Fitting an antibody to a YcxB family protein

The site on this YcxB family protein from Clostridium posed a mixed chemical problem. A helix offered hydrophobic side chains for an antibody to cover, but acidic residues lay right beside them, with more acids and a histidine on the neighboring strands and loops. Burying a greasy surface is generally rewarding, while pulling water away from a charged group is costly unless a polar partner takes its place. A binder had to manage both within a small area.

The target sequence: MNIFYELKKDECIDFIMTKIENNDNYKKSIKKKLFKFWLKYIILTFLVSFTLSIGRGNKVKLLYIISLIFSIYYVKKGKEHFKQQTKQILYRNLQIDKDSNEKISLEIDHSNIIYNIGTMKNIYALGDIKSVFEDSDGILIEVLDNRYILIPSRAFNDSNKKKEFMEIIKLNIDRTCTMNIDEKLIQMAI

The starting antibody Fv: VH: EVQLLESGGGLVQPGGSLRLSCAASGFTLKYFLMSWVRQAPGKGLELVSDIVTKSDKVATYYSDSVKDRFTISRDDSKNTLYLQMNSLRAEDTAVYYCTVTVKGAPAYWGQGTLVTVSS VL: DIQLTQSPSSLSASVGDRVTITCRASQSVSTGSTSYLHWYQQKPGKAPKLLIYRASRLQSGVPSRFSGSGSGTDFTLTISSLQPEDFATYYCQHNYDYPYTFGGGTKVEIK

Structure prediction before any mutation:
């Protein structure tokens, strides 16, 4: 089976980020970090506003309203900040191509994935695959320890070809292969 | 579940012809290396022929003992493998197995069909 | 052509014994860390059953008493505690290069 596609810049890492962000343990960890961060800045802002408002009666209400508006802004900005931190942690620990606007030619046969990106040809044995994740958006395959490739669903002409691809994978992977999103990715992000 | 079912074996005279079939289920046959392997009575196993699709091209292999006499083929719409055996000889007498390679090895085998070449 | 020589050609052993079967290739059947050598069990009147693939990997549904080891030209199948249902002929097989060949077999008989 031959599959030809092109990935957008950072598409593989963004796919992984989307699956991590939906994990309950990751959500709890980020929520806790954001609450501590938010609480710190609210208390500091309130103390500064209270100190500046001594002897200024009605202006205290305006300072509290401004403080509340900034706290909402900081929560939103904090979420994006931690998302970018997670993305950088994944880039450091995973072997994922960073500059991939390259054309990809993927061939799967009875024993191998032959992955061509740019001028590089990589051959991965199906029996050596560490994890496989499949959903409506695509298929994420760990071909070597910490090396991931993404096949977006758009790379398949139809859903039957995607099902046939998964059939080849399922028959040829080792019994130790994980068929879910790898928990080590969640642990890296926390 | 992967299943392979051979048929078409029987008694045939030397110089005769026979066509074996292998009906496959539980997988799409055209994406896998399919093989015929034979075993003469009381003897070991011998690869007869292979068929696989590589780079959208069909590739075949034949052992030297059957080359130019046997033809491997498949019907992708019926998910069925065939072996056309022509100019049969007494030494072709064997149980013929259909097998599929998964994880880099012939992993699933049919029950076999007996071919007897005798006058 | 790559020839596979199995040793011994036959053996008799008691239930519970540790059994070792060797397979020697006339040329290397390994590339890097991957060995293209496989082990099969065949009972009389039955098709071969894959036990071990790529020298050391246990096929699904195969009991853990079966194990494989080796690389290059020398390979070993081990049955750690022989059971009555292990009476069979065992074959090694390579698919490194054409022609893919099988070993001559090792017949295991229970005393």
């Amino acid at each position: 089976m031959n599959i030809f596609y092109e990935l957008k810049k950072d598409e593989c890492i963004d796919f992984i980020m989307t699956k991590i962000e939906n994990n309950d343990n990751y959500k709890k960890s980020i929520k806790k970090k954001l609450f501590k961060f938010w609480l710190k800045y609210i208390i500091l802002t309130f103390l500064v506003s209270f100190t500046l408002s001594i002897g200024r009666g009605n202006k205290v209400k305006l300072l509290y309203i401004i403080s509340l508006i900034f706290s909402i802004y900081y929560v939103k900005k904090g979420k994006e900040h931690f998302k970018q931190q997670t993305k950088q942690i994944l880039y450091r620990n995973l072997q994922i191509d960073k500059d991939s606007n390259e054309k990809i030619s993927l061939e799967i046969d009875h024993s191998n994935i032959i992955y061509n990106i740019g001028t590089m040809k990589n051959i991965y044995a199906l029996g050596d695959i560490k994890s496989v994740f499949e959903d409506s958006d695509g298929i994420l395959i760990e071909v070597l320890d910490n090396r991931y490739i993404l096949i977006p669903s758009r790379a398949f002409n139809d859903s039957n070809k995607k099902k046939e691809f998964m059939e080849i994978i399922k028959l040829n992977i080792d019994r130790t292969c994980t068929m879910n999103i790898d928990e080590k990715l969640i642990q890296m992000a926390i | 579940e992967v299943q392979l079912l051979e048929s078409g074996g029987g008694l045939v005279q030397p110089g005769g012809s026979l066509r074996l079939s292998c009906a496959a289920s539980g997988f799409t046959l055209k994406y896998f290396l399919m093989s015929w392997v034979r075993q003469a009575p009381g003897k070991g196993l011998e690869l007869v022929s292979d068929i696989v699709t590589k780079s959208d091209k069909v590739a075949t292999y034949y052992s030297d003992s059957v080359k130019d006499r046997f033809t491997i083929s498949r019907d992708d719409s019926k998910n069925t493998l065939y072996l056309q055996m022509n100019s049969l000889r007494a030494e072709d007498t064997a149980v013929y197995y259909c097998t599929v390679t998964v994880k880099g090895a012939p992993a699933y085998w049919g029950q076999g069909t007996l071919v007897t070449v005798s006058s | 052509d790559i020839q596979l020589t199995q040793s011994p050609s036959s053996l008799s052993a008691s239930v519970g014994d540790r059994v070792t079967i060797t397979c020697r290739a006339s040329q290397s059947v390994s590339t890097g860390s991957t060995s293209y050598l496989h082990w099969y069990q065949q009972k009389p009147g039955k098709a071969p059953k894959l036990l071990i693939y790529r020298a050391s990997r246990l096929q699904s549904g195969v009991p853990s008493r079966f194990s494989g080891s080796g690389s290059g030209t020398d390979f070993t199948l081990t049955i750690s505690s022989l059971q009555p249902e292990d009476f069979a002929t065992y074959y090694c097989q390579h698919n490194y290069d054409y022609p893919y060949t099988f070993g001559g077999g090792t017949k295991v008989e229970i005393k």

Every structure and binding change described here was predicted by computation, and none was observed in an experiment. Antibody residues carry the prefix H: for the heavy chain or L: for the light chain, and are numbered sequentially along each chain. Residues without a prefix, including the histidine H110, belong to the target.

In the starting model, CDR-H1 lay along the helix bearing E164, E167, I168 and L171, while CDR-H3 reached L171 and N172 at its end. H:L33 and H:V52 rested against H110, and CDR-H2 made hydrogen bonds to the strand residues N2 and E107. The light chain supplied polar partners for G127, D128 and D174. Each mutant was made from the running best and compared with it, beginning with this starting design.

1. H:K103D was strongly disfavored by the calculation. The lysine, in CDR-H3, had lain against N172 and formed a hydrogen bond to it through its own backbone. With aspartate there, the complex could not be modelled reliably, so there were no new contacts to interpret. The mutation both shortened the side chain and reversed its charge, and either change could plausibly have hurt near the acidic loop that carries D174. The starting design remained the running best.

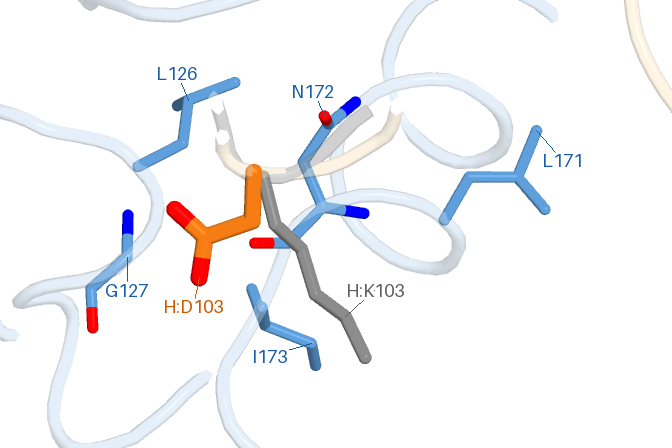
H:K103D beside target residues L126, G127, L171, N172 and I173, with the old side chain in gray, the new one in orange and the target's residues in blue. In every panel, a dashed line is a polar contact in that particular model; some don't hold up in repeat predictions, and the text doesn't count them.

2. L:R57K was predicted to be harmless, though it offered no gain and was not kept. This CDR-L2 arginine had formed salt bridges with D128 and D174 and a hydrogen bond to the backbone of G127. Lysine retained only a glancing contact with D174. The lost interactions made the neutral result surprising. Perhaps a positive charge in the neighborhood was enough, or these polar bonds earned little beyond the cost of displacing water.

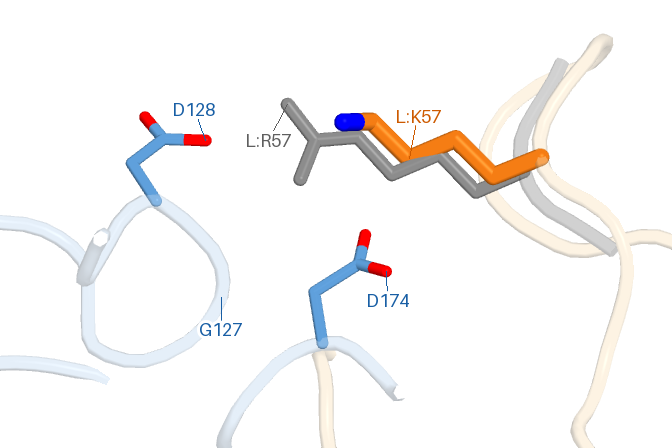
L:R57K near target residues G127, D128 and D174.

3. H:Y31L was predicted to strengthen binding. The CDR-H1 tyrosine had touched M1, E164 and I168 and made a hydrogen bond to E164. Leucine gave up that bond and the contact with M1, and settled against E164, E167 and I168, all on the helix. Next door, H:K30 gained a salt bridge with E164. Farther away, hydrogen bonds were lost from the H:S55 backbone to E107, from H:D56 to N2 and from L:Y53 to D174. A closer fit to the helix, with lysine taking over as the polar partner of E164, may have outweighed those losses. This mutant became the running best.

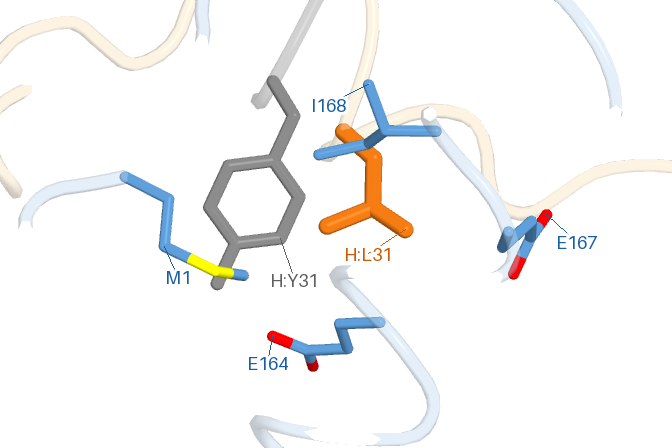
H:Y31L with target residues M1, E164, E167 and I168.

4. With H:L31F, the antibody was predicted to bind far more weakly. Leucine's fit against E164, E167 and I168 gave way to a complex with no dependable arrangement. Bulk alone was a poor explanation, since the original tyrosine was larger still and had been accommodated. One reading is that a rigid ring suited this spot less well than leucine, and that tyrosine had partly compensated through its hydroxyl, which phenylalanine lacks. Leucine stayed.

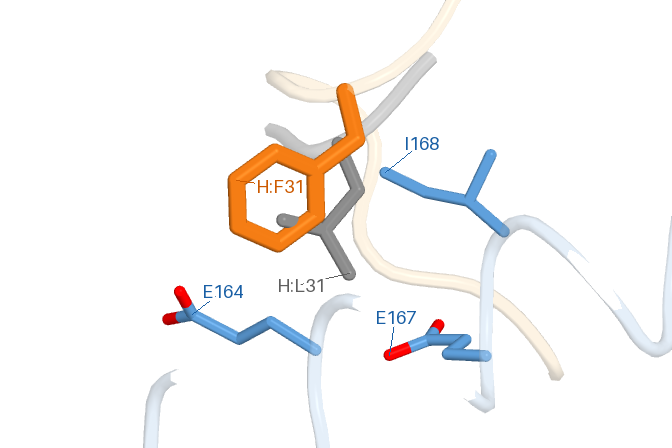
H:L31F with the target's helix residues E164, E167 and I168.

5. H:K30E was computed to be unfavorable. The lysine's salt bridge with E164 disappeared, and the glutamate found no lasting partner on the target. Hydrogen bonds appeared elsewhere, from H:S55 to E107, from L:Y53 to D174 and from L:R57 to the G127 backbone, but they did not rescue the mutant. The likely cause was electrostatic, because an acid now stood where a base had faced an acidic stretch of helix. The lysine was retained.

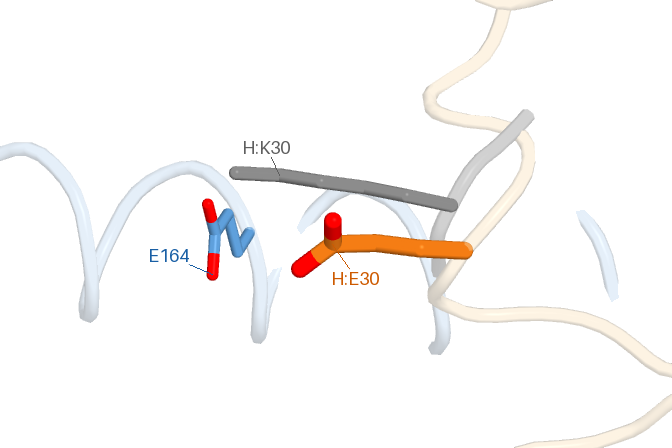
H:K30E near target residue E164.

6. H:K103N was predicted to be very harmful. In the running best, the lysine lay against both N172 and I173, with its backbone hydrogen-bonded to N172. Asparagine preserved that bond, stayed in contact with N172 and even added a hydrogen bond to the N172 backbone. It lost the contact with I173, however, and the framework residue H:V2 came away from L171. Taken with the aspartate mutant, this suggested that the position needed lysine's length, its positive charge or both, since even a neutral replacement with an extra hydrogen bond fell far short. The running best was unchanged.

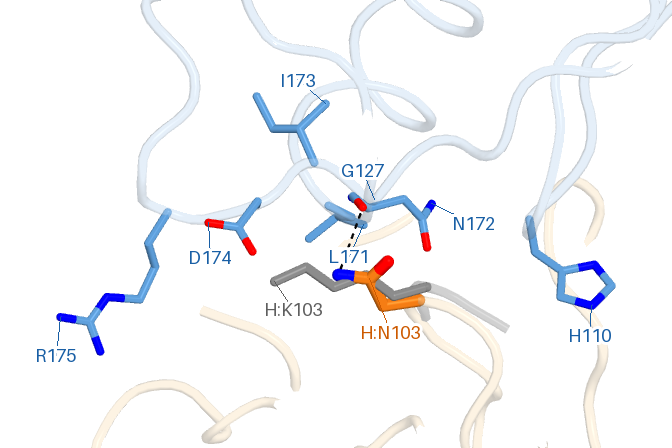
H:K103N among target residues H110, G127, L171, N172, I173, D174 and R175.

7. H:S55R left predicted binding about where it was. In the running best, this CDR-H2 serine only brushed N2 and E107, whereas arginine reached E107 and formed a salt bridge. The charges were complementary, but a flexible side chain pays for being held still, and both partners must shed some water. Those costs may have cancelled the benefit. The mutation was not carried forward.

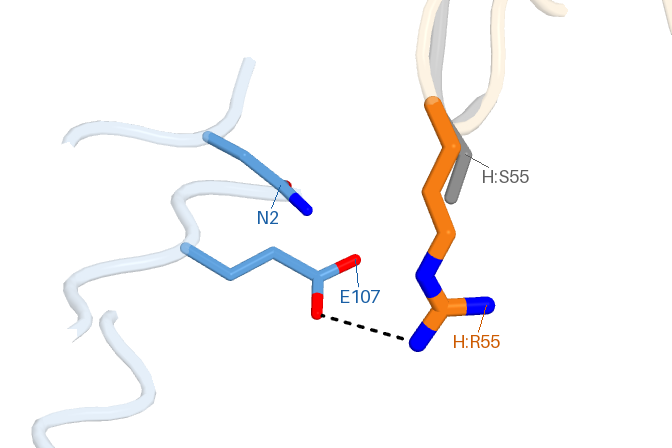
H:S55R with target residues N2 and E107.

8. L:Q59D was favored by the calculation and became the new running best. Neither the glutamine nor the aspartate at this CDR-L2 position made a persistent contact with the target, and the only change noted elsewhere was that H:V102 lost a contact with N172. The contacts therefore did not explain the improvement. An indirect effect on the loop's shape or local charge was possible, but remained a guess.

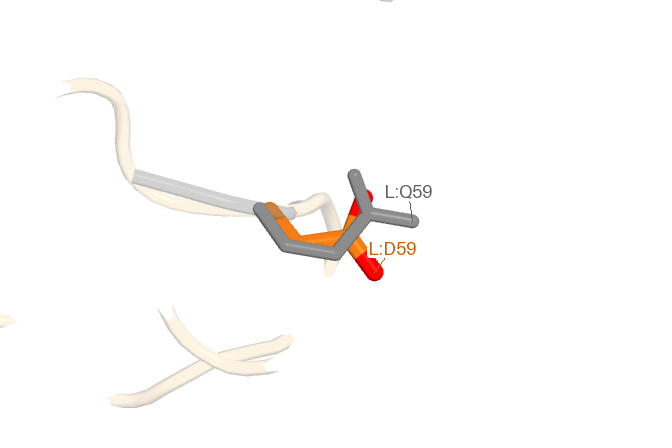
L:Q59D, with no target residue close enough to be drawn.

9. H:L31V was predicted to weaken binding sharply. Leucine had spanned E164, E167 and I168, but the valine mutant yielded no trustworthy model of the complex. Valine is one carbon shorter and branches next to the backbone, so it may have been unable to reach the same surface. With phenylalanine also strongly disfavored, hydrophobic character alone did not seem sufficient here, and leucine's particular shape appeared to matter. It was kept again.

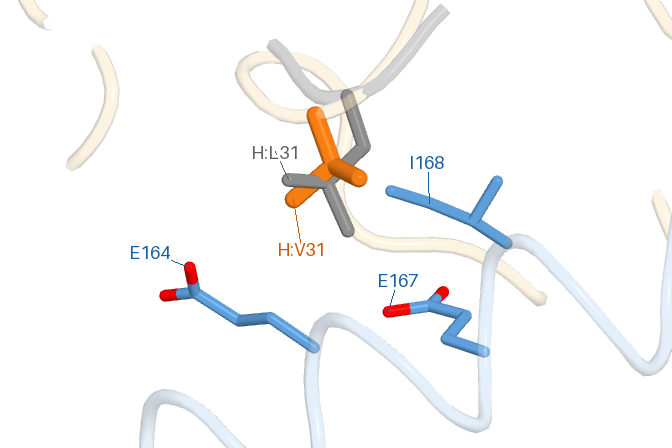
H:L31V alongside target residues E164, E167 and I168.

10. The calculation disfavored H:L33I, and it was set aside. Both the original CDR-H1 leucine and its isomer rested against H110, so the identity of the partner gave no explanation. Moving the branch point closer to the backbone may have changed how snugly the side chain met the histidine ring, or how it fitted among its own neighbors in the antibody.

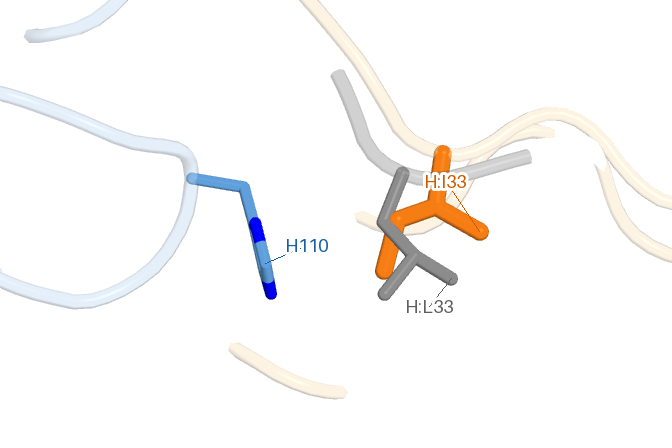
H:L33I next to the target's H110.

11. H:L33Y was also computed to be unfavorable. Tyrosine maintained the contact with H110 that leucine had made, and a new hydrogen bond formed between the backbones of H:G104 and H110. On contacts alone, this looked like an improvement. Since an isomer and a larger aromatic residue both did worse, the simplest inference was that the available space suited leucine's shape, though the contacts did not show why. The running best kept its leucine.

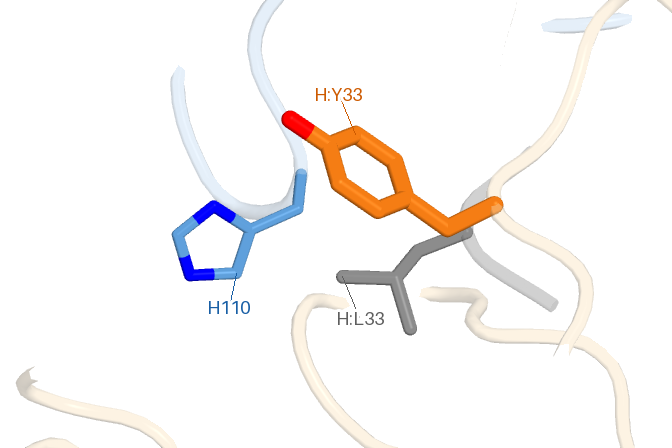
H:L33Y next to the target's H110.

12. H:D56E was predicted to make little difference to binding. The CDR-H2 aspartate had only grazed M1 and N2, and the longer glutamate reached the backbone of N2 with a hydrogen bond. As at neighboring H:S55, a more definite polar contact brought no clear return, which suggested that this edge of the interface was tolerant but had little to offer. Aspartate remained in place.

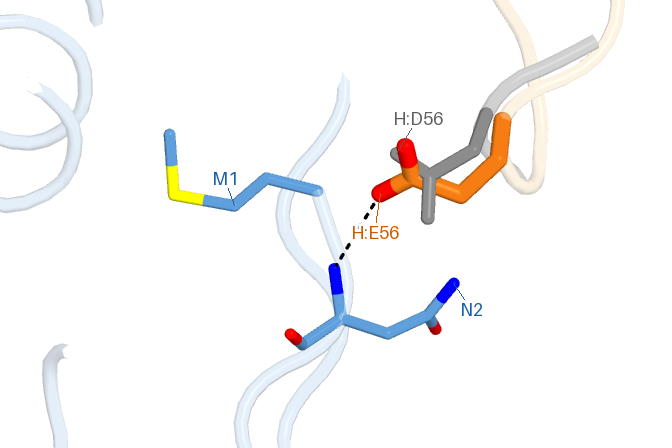
H:D56E near target residues M1 and N2.

13. H:F32N was predicted to bind much more weakly than the running best. The CDR-H1 phenylalanine had covered E167, I168 and L171, taking in the hydrophobic face of the helix. Asparagine made only faint contact with H110, L171 and N172. A small polar amide is a poor substitute for a broad nonpolar ring, and the loss of cover over I168 and L171 probably accounted for the large penalty. Phenylalanine was retained.

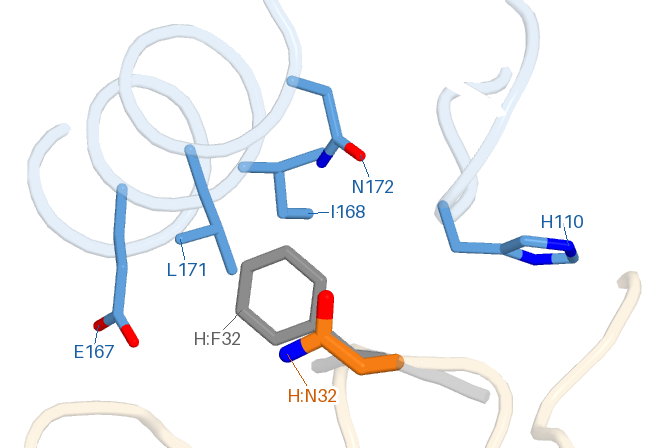
H:F32N with target residues H110, E167, I168, L171 and N172.

14. H:T101E was predicted to be helpful. The CDR-H3 threonine had been at the very limit of contact with H110, while glutamate lay against the histidine and formed a hydrogen bond with it. The extra length probably closed a gap, and a carboxylate is a good acceptor for a histidine ring's NH. Unlike the acid introduced at H:K30, this one had a complementary partner within reach. The mutant became the running best.

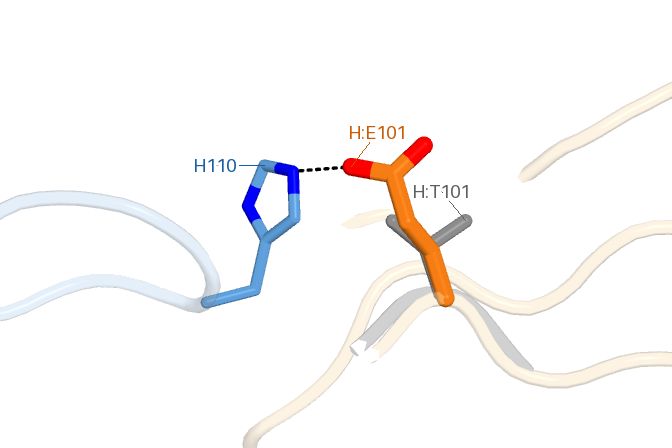
H:T101E with the target's H110.

15. L:R54Y was predicted to weaken binding and was not adopted. The CDR-L2 arginine had formed a salt bridge with D128, and tyrosine established no stable contact in its place. Removing the positive charge opposite this aspartate was the likely cause. That reading also fitted the neutral result of L:R57K, which had preserved a positive charge in the same loop.

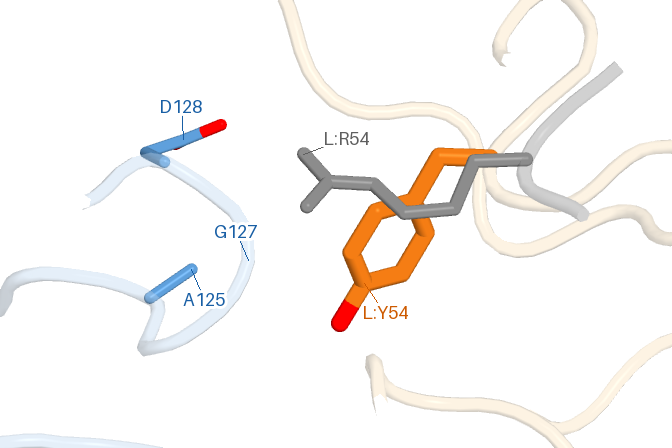
L:R54Y near target residues A125, G127 and D128.

The best design overall carried H:Y31L/H:T101E/L:Q59D and was predicted to bind far more tightly than the starting antibody, with moderate confidence in the modelled interface.

The final sequence: VH: EVQLLESGGGLVQPGGSLRLSCAASGFTLKLFLMSWVRQAPGKGLELVSDIVTKSDKVATYYSDSVKDRFTISRDDSKNTLYLQMNSLRAEDTAVYYCTVEVKGAPAYWGQGTLVTVSS VL: DIQLTQSPSSLSASVGDRVTITCRASQSVSTGSTSYLHWYQQKPGKAPKLLIYRASRLDSGVPSRFSGSGSGTDFTLTISSLQPEDFATYYCQHNYDYPYTFGGGTKVEIK

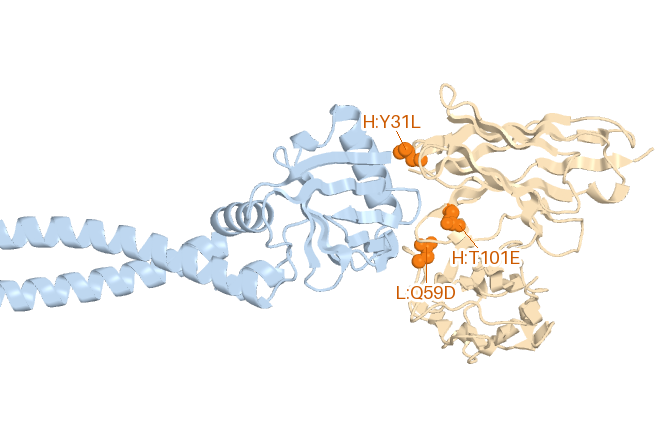
The whole final complex, with the target in pale blue, the antibody in pale orange and the side chains that differ from the start as orange spheres.

In the final model, the hydrogen bonds lost with H:Y31L were present again, while the salt bridge from H:K30 to E164 was no longer among the steady contacts. Individual polar bonds thus came and went between models, and deserved cautious interpretation.

For this target, the predictions favor well-fitted nonpolar cover on the helix: leucine at H:31 against E164, E167 and I168, and phenylalanine at H:32 over I168 and L171. Around H110 they favor leucine at H:33 and a glutamate at H:101 that can reach the histidine with a hydrogen bond. They also favor the long, positive side chains of H:K103 beside N172 and L:R54 opposite D128, and lysine over glutamate at H:30. Aspartate at L:59 is preferred to glutamine for reasons the contacts leave open, while L:57, H:55 and H:56 tolerated the substitutions tried.

The changes to avoid, by the same predictions, are valine or phenylalanine at H:31, isoleucine or tyrosine at H:33, a small polar residue at H:32 or H:103, an acid at H:30, and loss of the charge at L:54. An added hydrogen bond or salt bridge was not enough by itself to improve predicted binding, so the side chain's fit to its patch of the target should come first.